Side-chain recognition between a minibinder and a DNA alkylation repair protein

A largely helical protein surface that mixes hydrocarbon with charge poses a twofold problem. A partner must fit closely enough to displace water from the nonpolar side chains, yet leave the charged ones either solvated or suitably paired. Here the surface belongs to a bacterial DNA alkylation repair protein, possibly a single domain of it, and the partner is a 93-residue minibinder that meets it with its second and third helices.

Target sequence: MVATWYFIKNNELDTTFEIAKLLLNDKHDLMHKAVGWMLREAGKKDEKQLINFLDRYISQMPRMMLRYAIEKFPEEVRKNILQKK

Starting binder: SFERIERALEAIEERAIRRVASGRVSTKSALIRLIRDILRDIVELVEQAATEDDEDDYDDYDEDEADELLQFAMRRFFKFPRRIFRLYEANNQ

Folding the sequences together gives this model.
């Protein structure tokens, strides 16, 4: 059970980032919020993977999606990320 | 309301589970797209609930209510993938 839980947790993270990638072009405001929230939760579990995702896809992320995804970052970091966009 | 959203989420989850159980989700790409489709269904459900009043032809979208309903739905959604992943692995070993 414990080993299975660890495997399931890691597979969920990979799936979360793949789903976010598929939804970068979705036009619905609620979807932008939902995907941003998914990314935030994934970043709580593995901040490096979130940073790698941002490095690759930030130019394609709707602004609201980005704001939700980085909400747990320090304020100065968030301001820098949002200003460069 | 939260009660209506919860019943609809259960229906969404049940449909996804049946699709995986039938063997129609046989690749990781198909599984990822199924979960994407679940998320689209959730977003549509929340939008409808935030614009649904009563049986009058009155269409009034409440953005604050939509945000609250989305939070409720997403907290439940974060639990969906475990069940679906377990079933997918059982069917595609």
């Amino acid at each position: 059970m414990v080993a299975t839980w660890y495997f399931i947790k890691n597979n969920e993270l990979d799936t979360t980032f793949e789903i976010a990638k598929l939804l970068l072009n979705d036009k619905h405001d609620l979807m932008h919020k939902a995907v941003g929230w998914m990314l935030r939760e994934a970043g709580k579990k593995d901040e490096k993977q979130l940073i790698n995702f941002l490095d690759r896809y930030i130019s394609q992320m709707p602004r609201m999606m980005l704001r939700y995804a980085i909400e747990k970052f320090p304020e100065e970091v968030r301001k820098n990320i949002l200003q460069k966009k | 309301s939260f009660e209506r959203i919860e019943r609809a989420l259960e229906a969404i989850e049940e449909r996804a589970i049946r699709r995986v159980a039938s063997g129609r989700v046989s690749t990781k790409s198909a599984l990822i797209r199924l979960i994407r489709d679940i998320l689209r269904d959730i977003v549509e459900l929340v939008e409808q609930a935030a614009t649904e009043d009563d049986e009058d032809d009155y269409d009034d979208y409440d953005e604050d209510e939509a945000d609250e309903l989305l939070q409720f739905a997403m907290r439940r959604f974060f639990k969906f993938p475990r069940r679906i992943f377990r079933l997918y692995e059982a069917n595609n070993q």

The structures, and every verdict on whether binding rises, falls or holds steady, come from computation rather than measurement. Each round makes one or more mutations in the current lead, initially the starting binder, and is compared with that lead. Mutated positions always belong to the binder.

1. The mutation is I to V at position 38, in the second helix, where isoleucine has no persistent contact with the target. The variant is expected to be a stronger binder and becomes the current lead. Valine makes no lasting contact either, so the interface offers no explanation. Removing a methylene group may alter the binder's own packing.

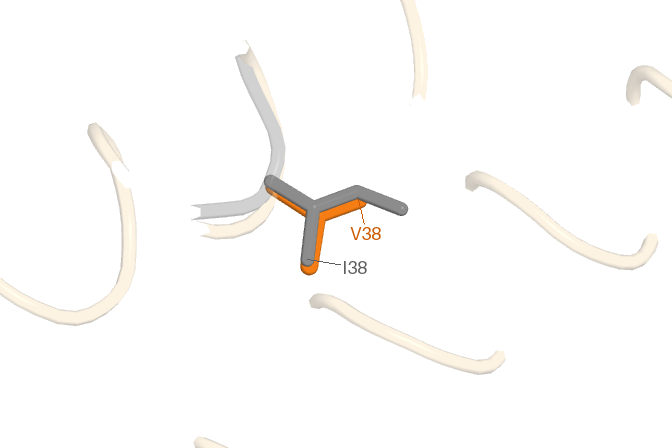
I to V at position 38, with no target residue near enough to draw; close-ups show old side chains in gray, new ones in orange and target residues in blue. These views use one predicted model apiece and draw its polar contacts as dashes; some don't hold up in repeat predictions, and the text doesn't count them.

2. F to H at position 78, in the third helix, replaces a ring lying against the target's W37, M38 and E41. Predicted binding is essentially unchanged, and the lead stays. Histidine keeps only W37, while the binder's Q71 and R75 leave that tryptophan and its R82 loses a salt bridge to the target's E12. These contacts apparently count for less than their extent suggests.

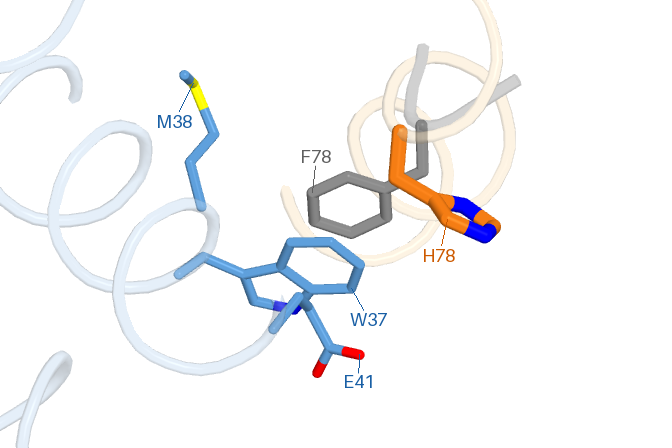
F to H at position 78, with the target's W37, M38 and E41.

3. This round combines R to A at position 36, in the second helix, with F to G at position 78. The arginine rests on the target's L23, and the phenylalanine on W37, M38 and E41. The predicted effect is neutral, and neither mutation is kept. Alanine still reaches L23, whereas glycine merely grazes E12. Even a ring at 78 appears dispensable, unless the two mutations offset each other.

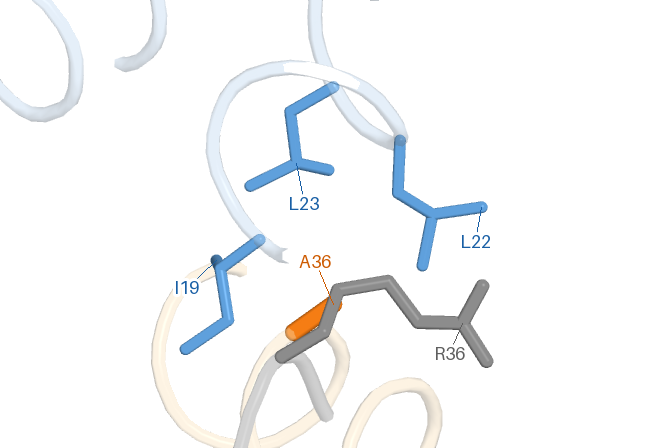
R to A at position 36, with the target's I19, L22 and L23.

4. L to D at position 70 accompanies F to N at position 85, both in the third helix. The leucine contacts the target's A34, and the phenylalanine N11 and T15. Predicted binding is weaker, so the pair is dropped. Aspartate lies against L30 and asparagine hydrogen-bonds to N11. The binder's K28 gains a hydrogen bond to the target's T15, but its D67 loses a salt bridge to K33. Placing a carboxylate against hydrocarbon is a plausible cost, although neither mutation is tested alone.

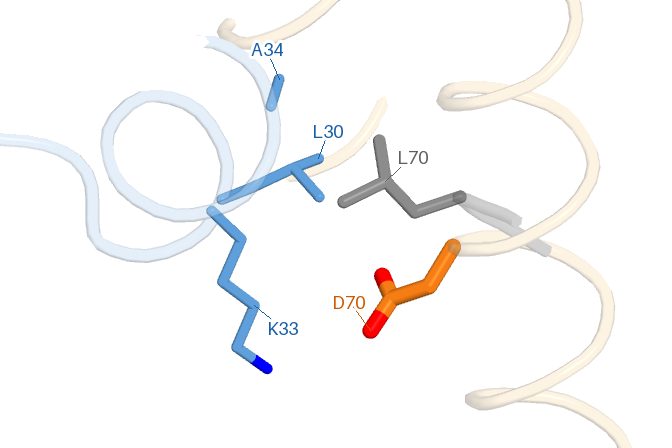
L to D at position 70, with the target's L30, K33 and A34.

5. In the second helix, E to R at position 47 reverses the charge of a residue that touches and hydrogen-bonds to the target's loop residue H28. Predicted binding holds steady, as does the lead. Arginine settles against L30 instead, suggesting that the hydrogen bond is worth little or that the new packing makes up for it.

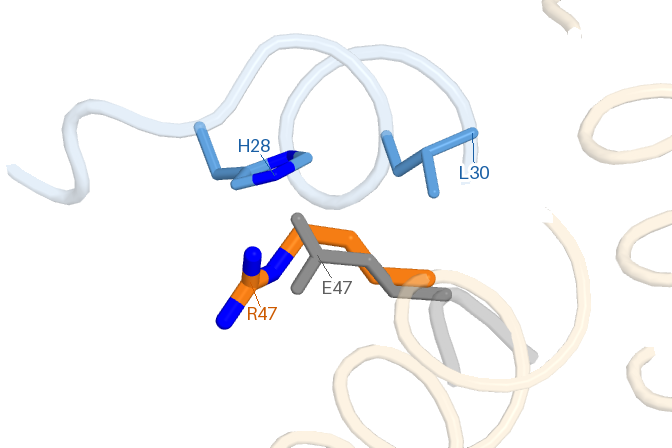
E to R at position 47, with the target's H28 and L30.

6. The mutations are V to Y at position 43 and E to Y at position 47, a turn apart on the second helix. The valine sits among the target's H28, L30 and M31, and the glutamate bonds to H28. The pair is predicted to destabilize the complex greatly and is discarded. Tyrosine 43 meets the same neighbors as valine, while tyrosine 47 only brushes L30. Since position 47 accepts arginine, crowding at 43 is the likelier cause, though this remains an inference.

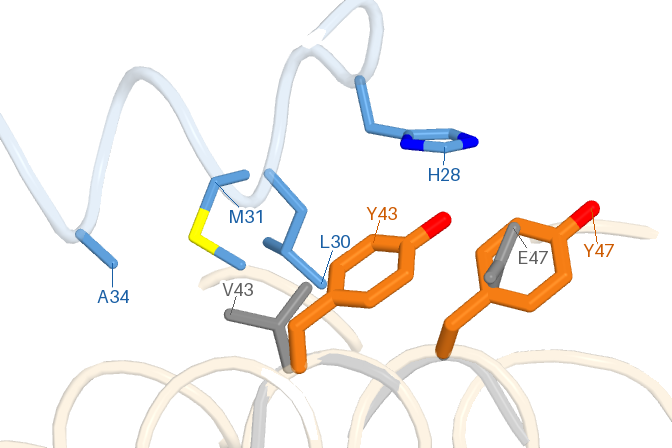
V to Y at position 43 and E to Y at position 47, with the target's H28, L30, M31 and A34.

7. Q to D at position 71 is paired with E to Q at position 89, both in the third helix. The original glutamine leans on the target's W37, and the glutamate scarcely reaches N11. Predicted binding stays level, and the lead is retained. Aspartate hydrogen-bonds to W37, position 89 remains peripheral, and the binder's R82 loses both its salt bridge to E12 and its proximity to the like-charged K45. Gains and losses may roughly cancel.

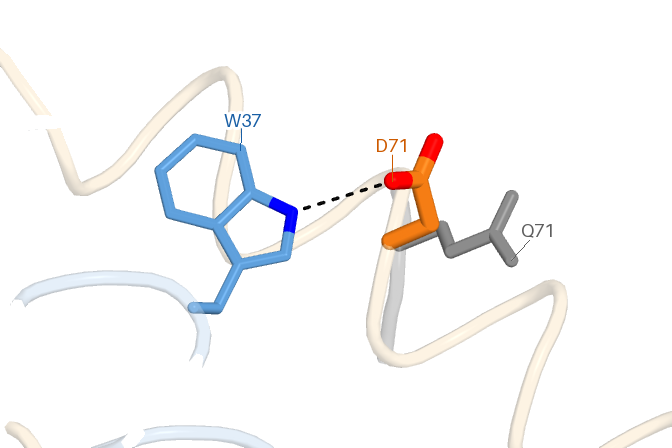
Q to D at position 71, with the target's W37.

8. R to Q at position 36 removes the charge from the side chain resting on the target's L23. This variant is expected to be a weaker binder and is set aside. Glutamine still touches L23, so the contacts do not account for the loss. Nor is charge a sufficient explanation, because alanine is tolerated here in round 3, albeit alongside another mutation.

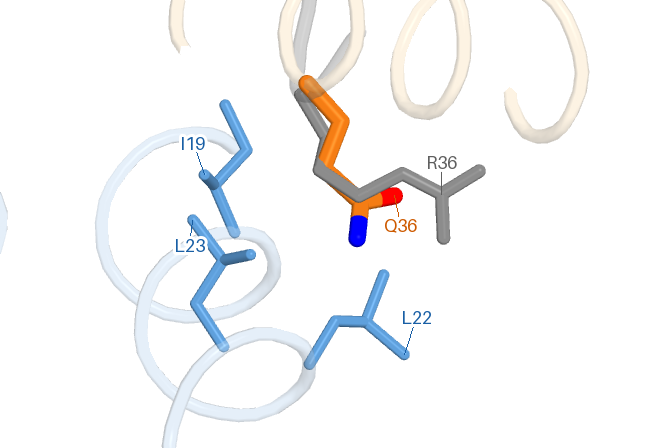
R to Q at position 36, with the target's I19, L22 and L23.

9. D to N at position 67, in the third helix, neutralizes the salt-bridge partner of the target's K33. No real change in binding is predicted, and the lead stands. Asparagine hydrogen-bonds to the same lysine. Water competes for surface charges, which may explain why a neutral acceptor serves about as well as an ion pair.

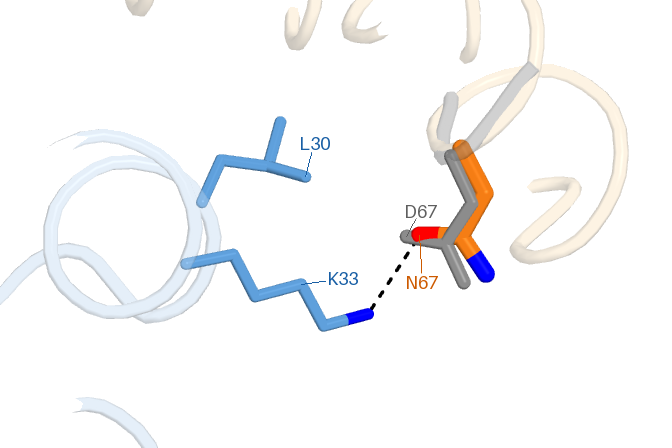
D to N at position 67, with the target's L30 and K33.

10. E to K at position 47 comes with Q to M at position 71, altering residues that contact the target's H28 and W37, respectively. The predicted effect is negligible, and neither is adopted. Lysine touches H28 without the hydrogen bond, methionine lies on W37, and the binder's R40 loses its salt bridge to D26. Both positions seem able to pack with quite different side chains.

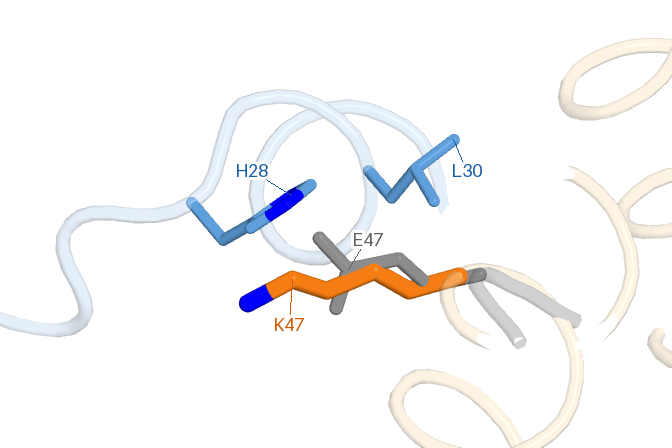
E to K at position 47, with the target's H28 and L30.

11. K to L at position 28, in the second helix, joins F to W at position 85. The lysine hydrogen-bonds to the target's N11, and the phenylalanine covers N11 and T15. Predicted binding is about the same, leaving the lead in place. Leucine has no lasting target contact, while tryptophan touches N11 and hydrogen-bonds to T15. One polar interaction may simply replace another.

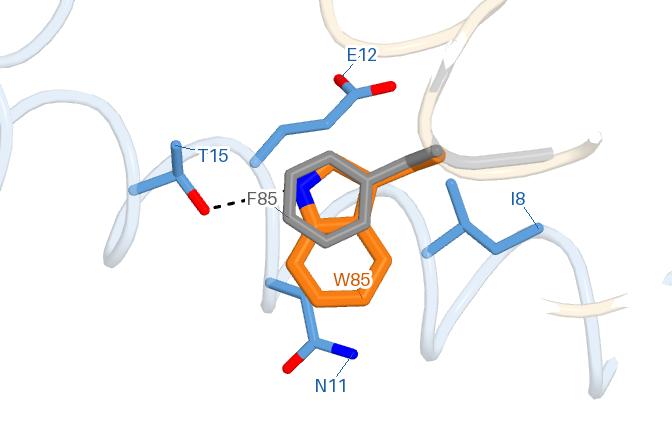
F to W at position 85, with the target's I8, N11, E12 and T15.

12. F to R at position 85 exchanges the ring on the target's N11 and T15 for a flexible cation. The complex is predicted to be about as stable as before, and the mutation is not kept. Arginine hydrogen-bonds to T15. This polar patch apparently has no particular need for an aromatic partner.

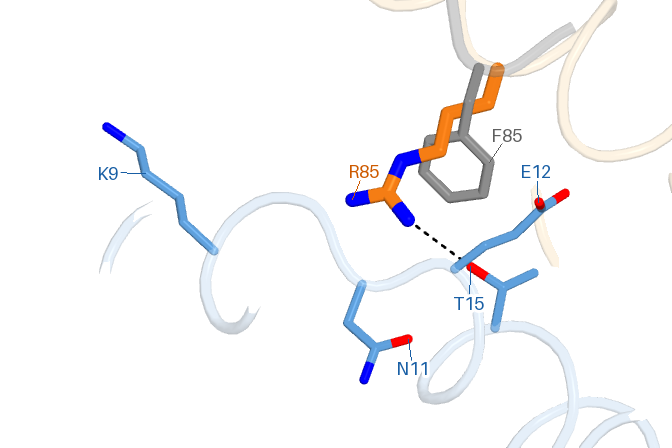
F to R at position 85, with the target's K9, N11, E12 and T15.

13. V to W at position 43 is combined with A to R at position 66, in the third helix. Both original residues touch the target's L30, and the valine also meets H28 and M31. Predicted binding is sharply reduced, and the pair is rejected. The binder shifts on the target: tryptophan lies against L30, K33 and A34, arginine hydrogen-bonds to Y68, and the salt bridges to D26 and K33 disappear. As in round 6, added bulk near L30 probably disturbs the fit, but either mutation could be responsible.

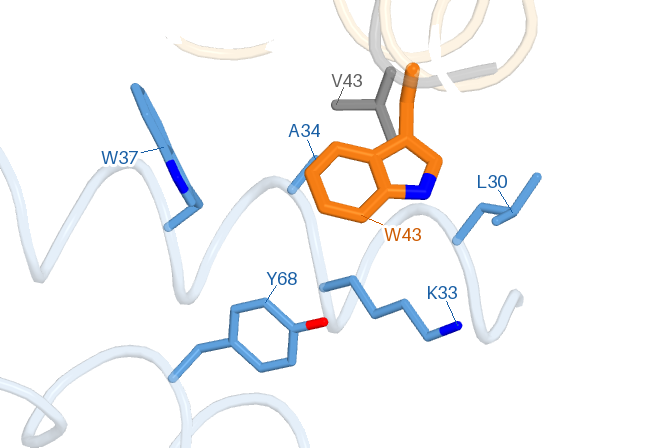
V to W at position 43, with the old binder overlaid on the new pose and the target's L30, K33, A34, W37 and Y68.

14. The mutations are R to L at position 36 and R to N at position 82. The first arginine touches the target's L23. The second, in the third helix, holds E12 through packing, a backbone hydrogen bond and a salt bridge, but lies near the like-charged K45. The predicted effect is negative, and the lead is kept. Leucine reaches I19 as well as L23, while asparagine loses steady contact altogether. Releasing E12 may contribute, but position 36 is also sensitive in round 8, so the cause is unresolved.

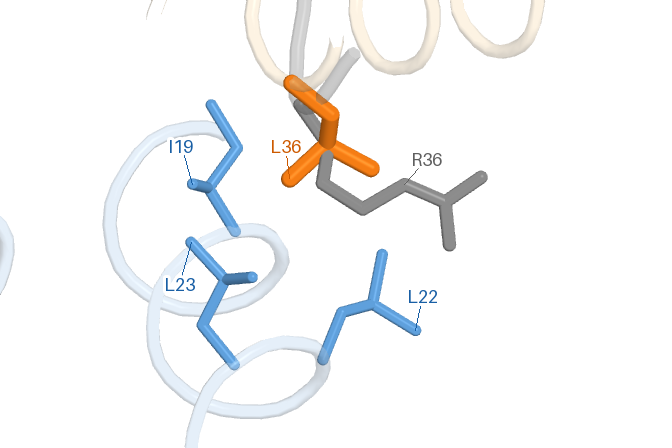
R to L at position 36, with the target's I19, L22 and L23.

15. E to K at position 47 is now made alone, replacing the glutamate bonded to the target's H28. Predicted binding is unchanged, and the lead carries on. Lysine lies against L30, as arginine does in round 5, reinforcing the inference that this position needs neither a negative charge nor the hydrogen bond.

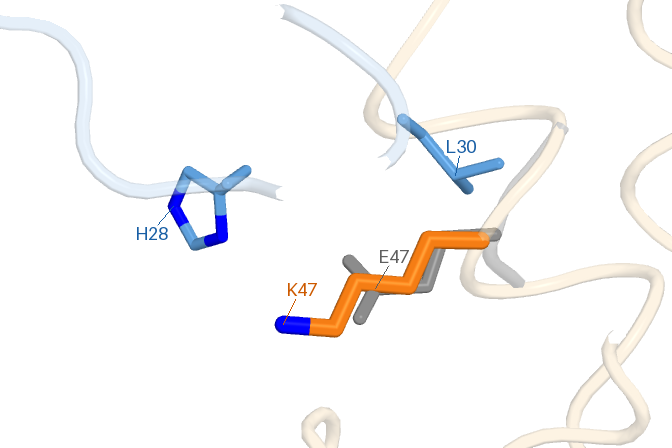
E to K at position 47, with the target's H28 and L30.

16. P to K at position 81 and F to I at position 85 alter successive turns of the third helix. The proline only skims the target's E12, and the phenylalanine rests on N11 and T15. Predicted binding is improved, and this variant becomes the current lead. Lysine hydrogen-bonds to T16, and isoleucine fits against E12 and T15. Replacing proline also restores a backbone NH, which may steady the helix. The credit belongs to the pair, since neither mutation is isolated.

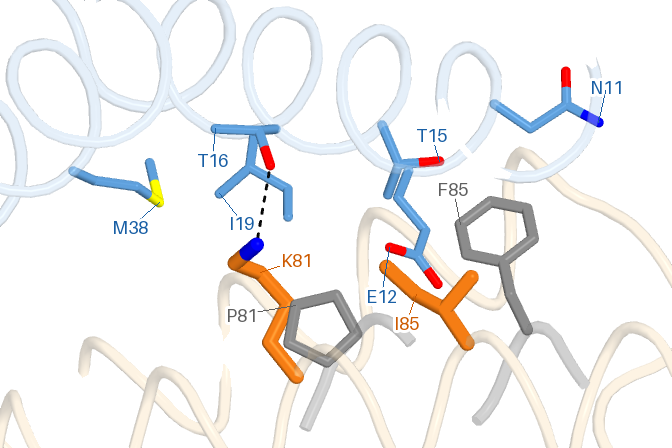
P to K at position 81 and F to I at position 85, with the target's N11, E12, T15, T16, I19 and M38.

17. F to E at position 78 is made with K to Q at position 81. The ring contacts the target's W37, M38 and E41, and the lysine bonds to T16. Predicted binding matches that of the current lead, which is retained. Glutamine preserves the T16 bond, while glutamate forms a salt bridge with K45 but approaches the like-charged E41. The binder's M74 and F77 now touch the target's M38, perhaps compensating for the missing ring.

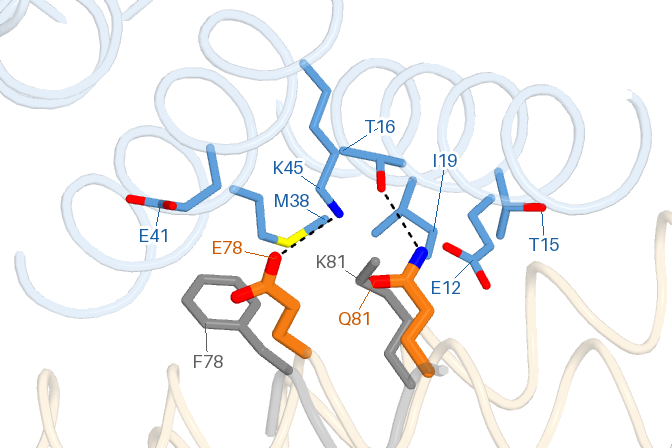
F to E at position 78 and K to Q at position 81, with the target's E12, T15, T16, I19, M38, E41 and K45.

18. R to S at position 82 shortens a residue whose notable feature in the current lead is its closeness to the target's K45. The predicted effect is neutral, so arginine stays. Serine hydrogen-bonds to E12 and removes the like-charge encounter. The lack of a gain suggests that this repulsion is mild.

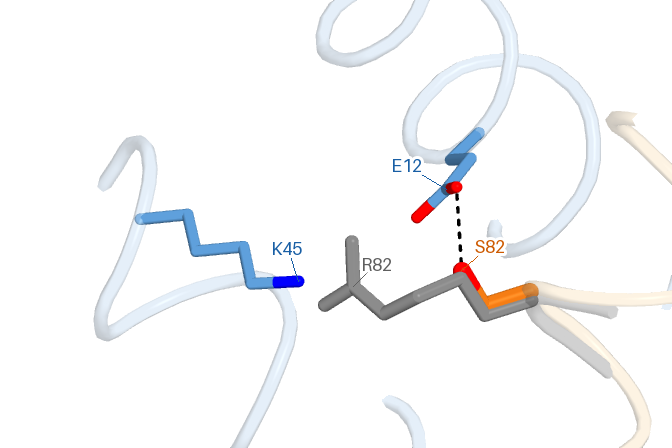
R to S at position 82, with the target's E12 and K45.

19. L to W at position 70 and Q to F at position 71 introduce adjacent rings where the old residues touch the target's K33 and W37, respectively. Predicted binding is reduced, and neither is carried forward. Tryptophan spreads over L30, K33 and W37, and phenylalanine lies on W37, but the binder's A66 leaves L30 and its D67 loses the K33 salt bridge. The rings may crowd out their neighbors, although their separate effects are unknown.

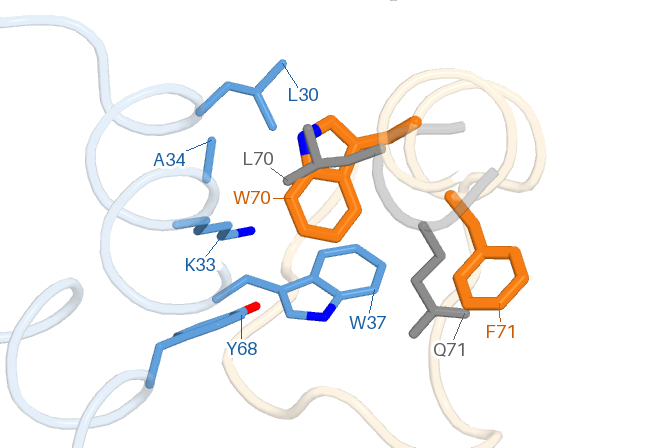
L to W at position 70 and Q to F at position 71, with the target's L30, K33, A34, W37 and Y68.

The best design overall is the lead from round 16, carrying I to V at position 38, P to K at position 81 and F to I at position 85. It is expected to be a stronger binder than the starting design, and its interface is modelled with confidence.

Final binder: SFERIERALEAIEERAIRRVASGRVSTKSALIRLIRDVLRDIVELVEQAATEDDEDDYDDYDEDEADELLQFAMRRFFKFKRRIIRLYEANNQ

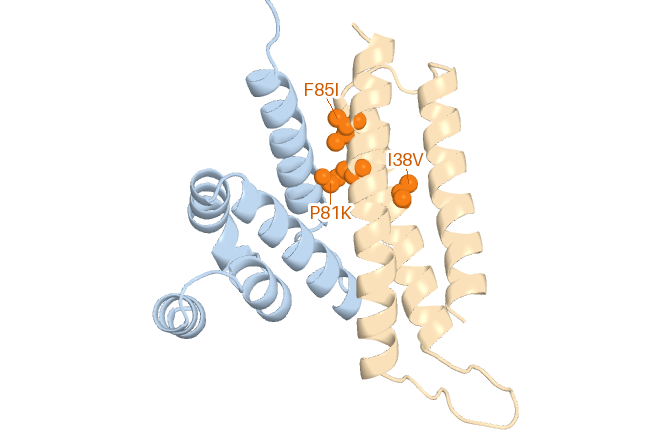
The whole final complex, with the target in pale blue, the binder in pale orange and side chains that differ from the start as orange spheres.

The predictions favor compact nonpolar side chains around the target's L30 and M31, supplied by the binder's V43 and A66, with L39 and V46 alongside and L70 against K33. The binder's I32 and I35 cover the target's I19, and its M74 covers A34 and W37, though these positions are never varied. Near the end of the third helix, the favored combination is isoleucine at 85, against the target's E12 and T15, and a hydrogen-bonding side chain at 81, reaching T16. Valine is preferred to isoleucine at 38, and arginine to glutamine at 36, for reasons the contacts do not reveal.

Binder positions 47 and 78 tolerate varied chemistry, 67 accepts a neutral partner for the target's K33, and 82 accepts serine in the final design. The predictions argue most strongly against large aromatics at 43, and also against charge or added bulk at 70, with the caveat that all of these are tested in pairs. On this surface, preserving the close fit appears to matter more than adding contacts.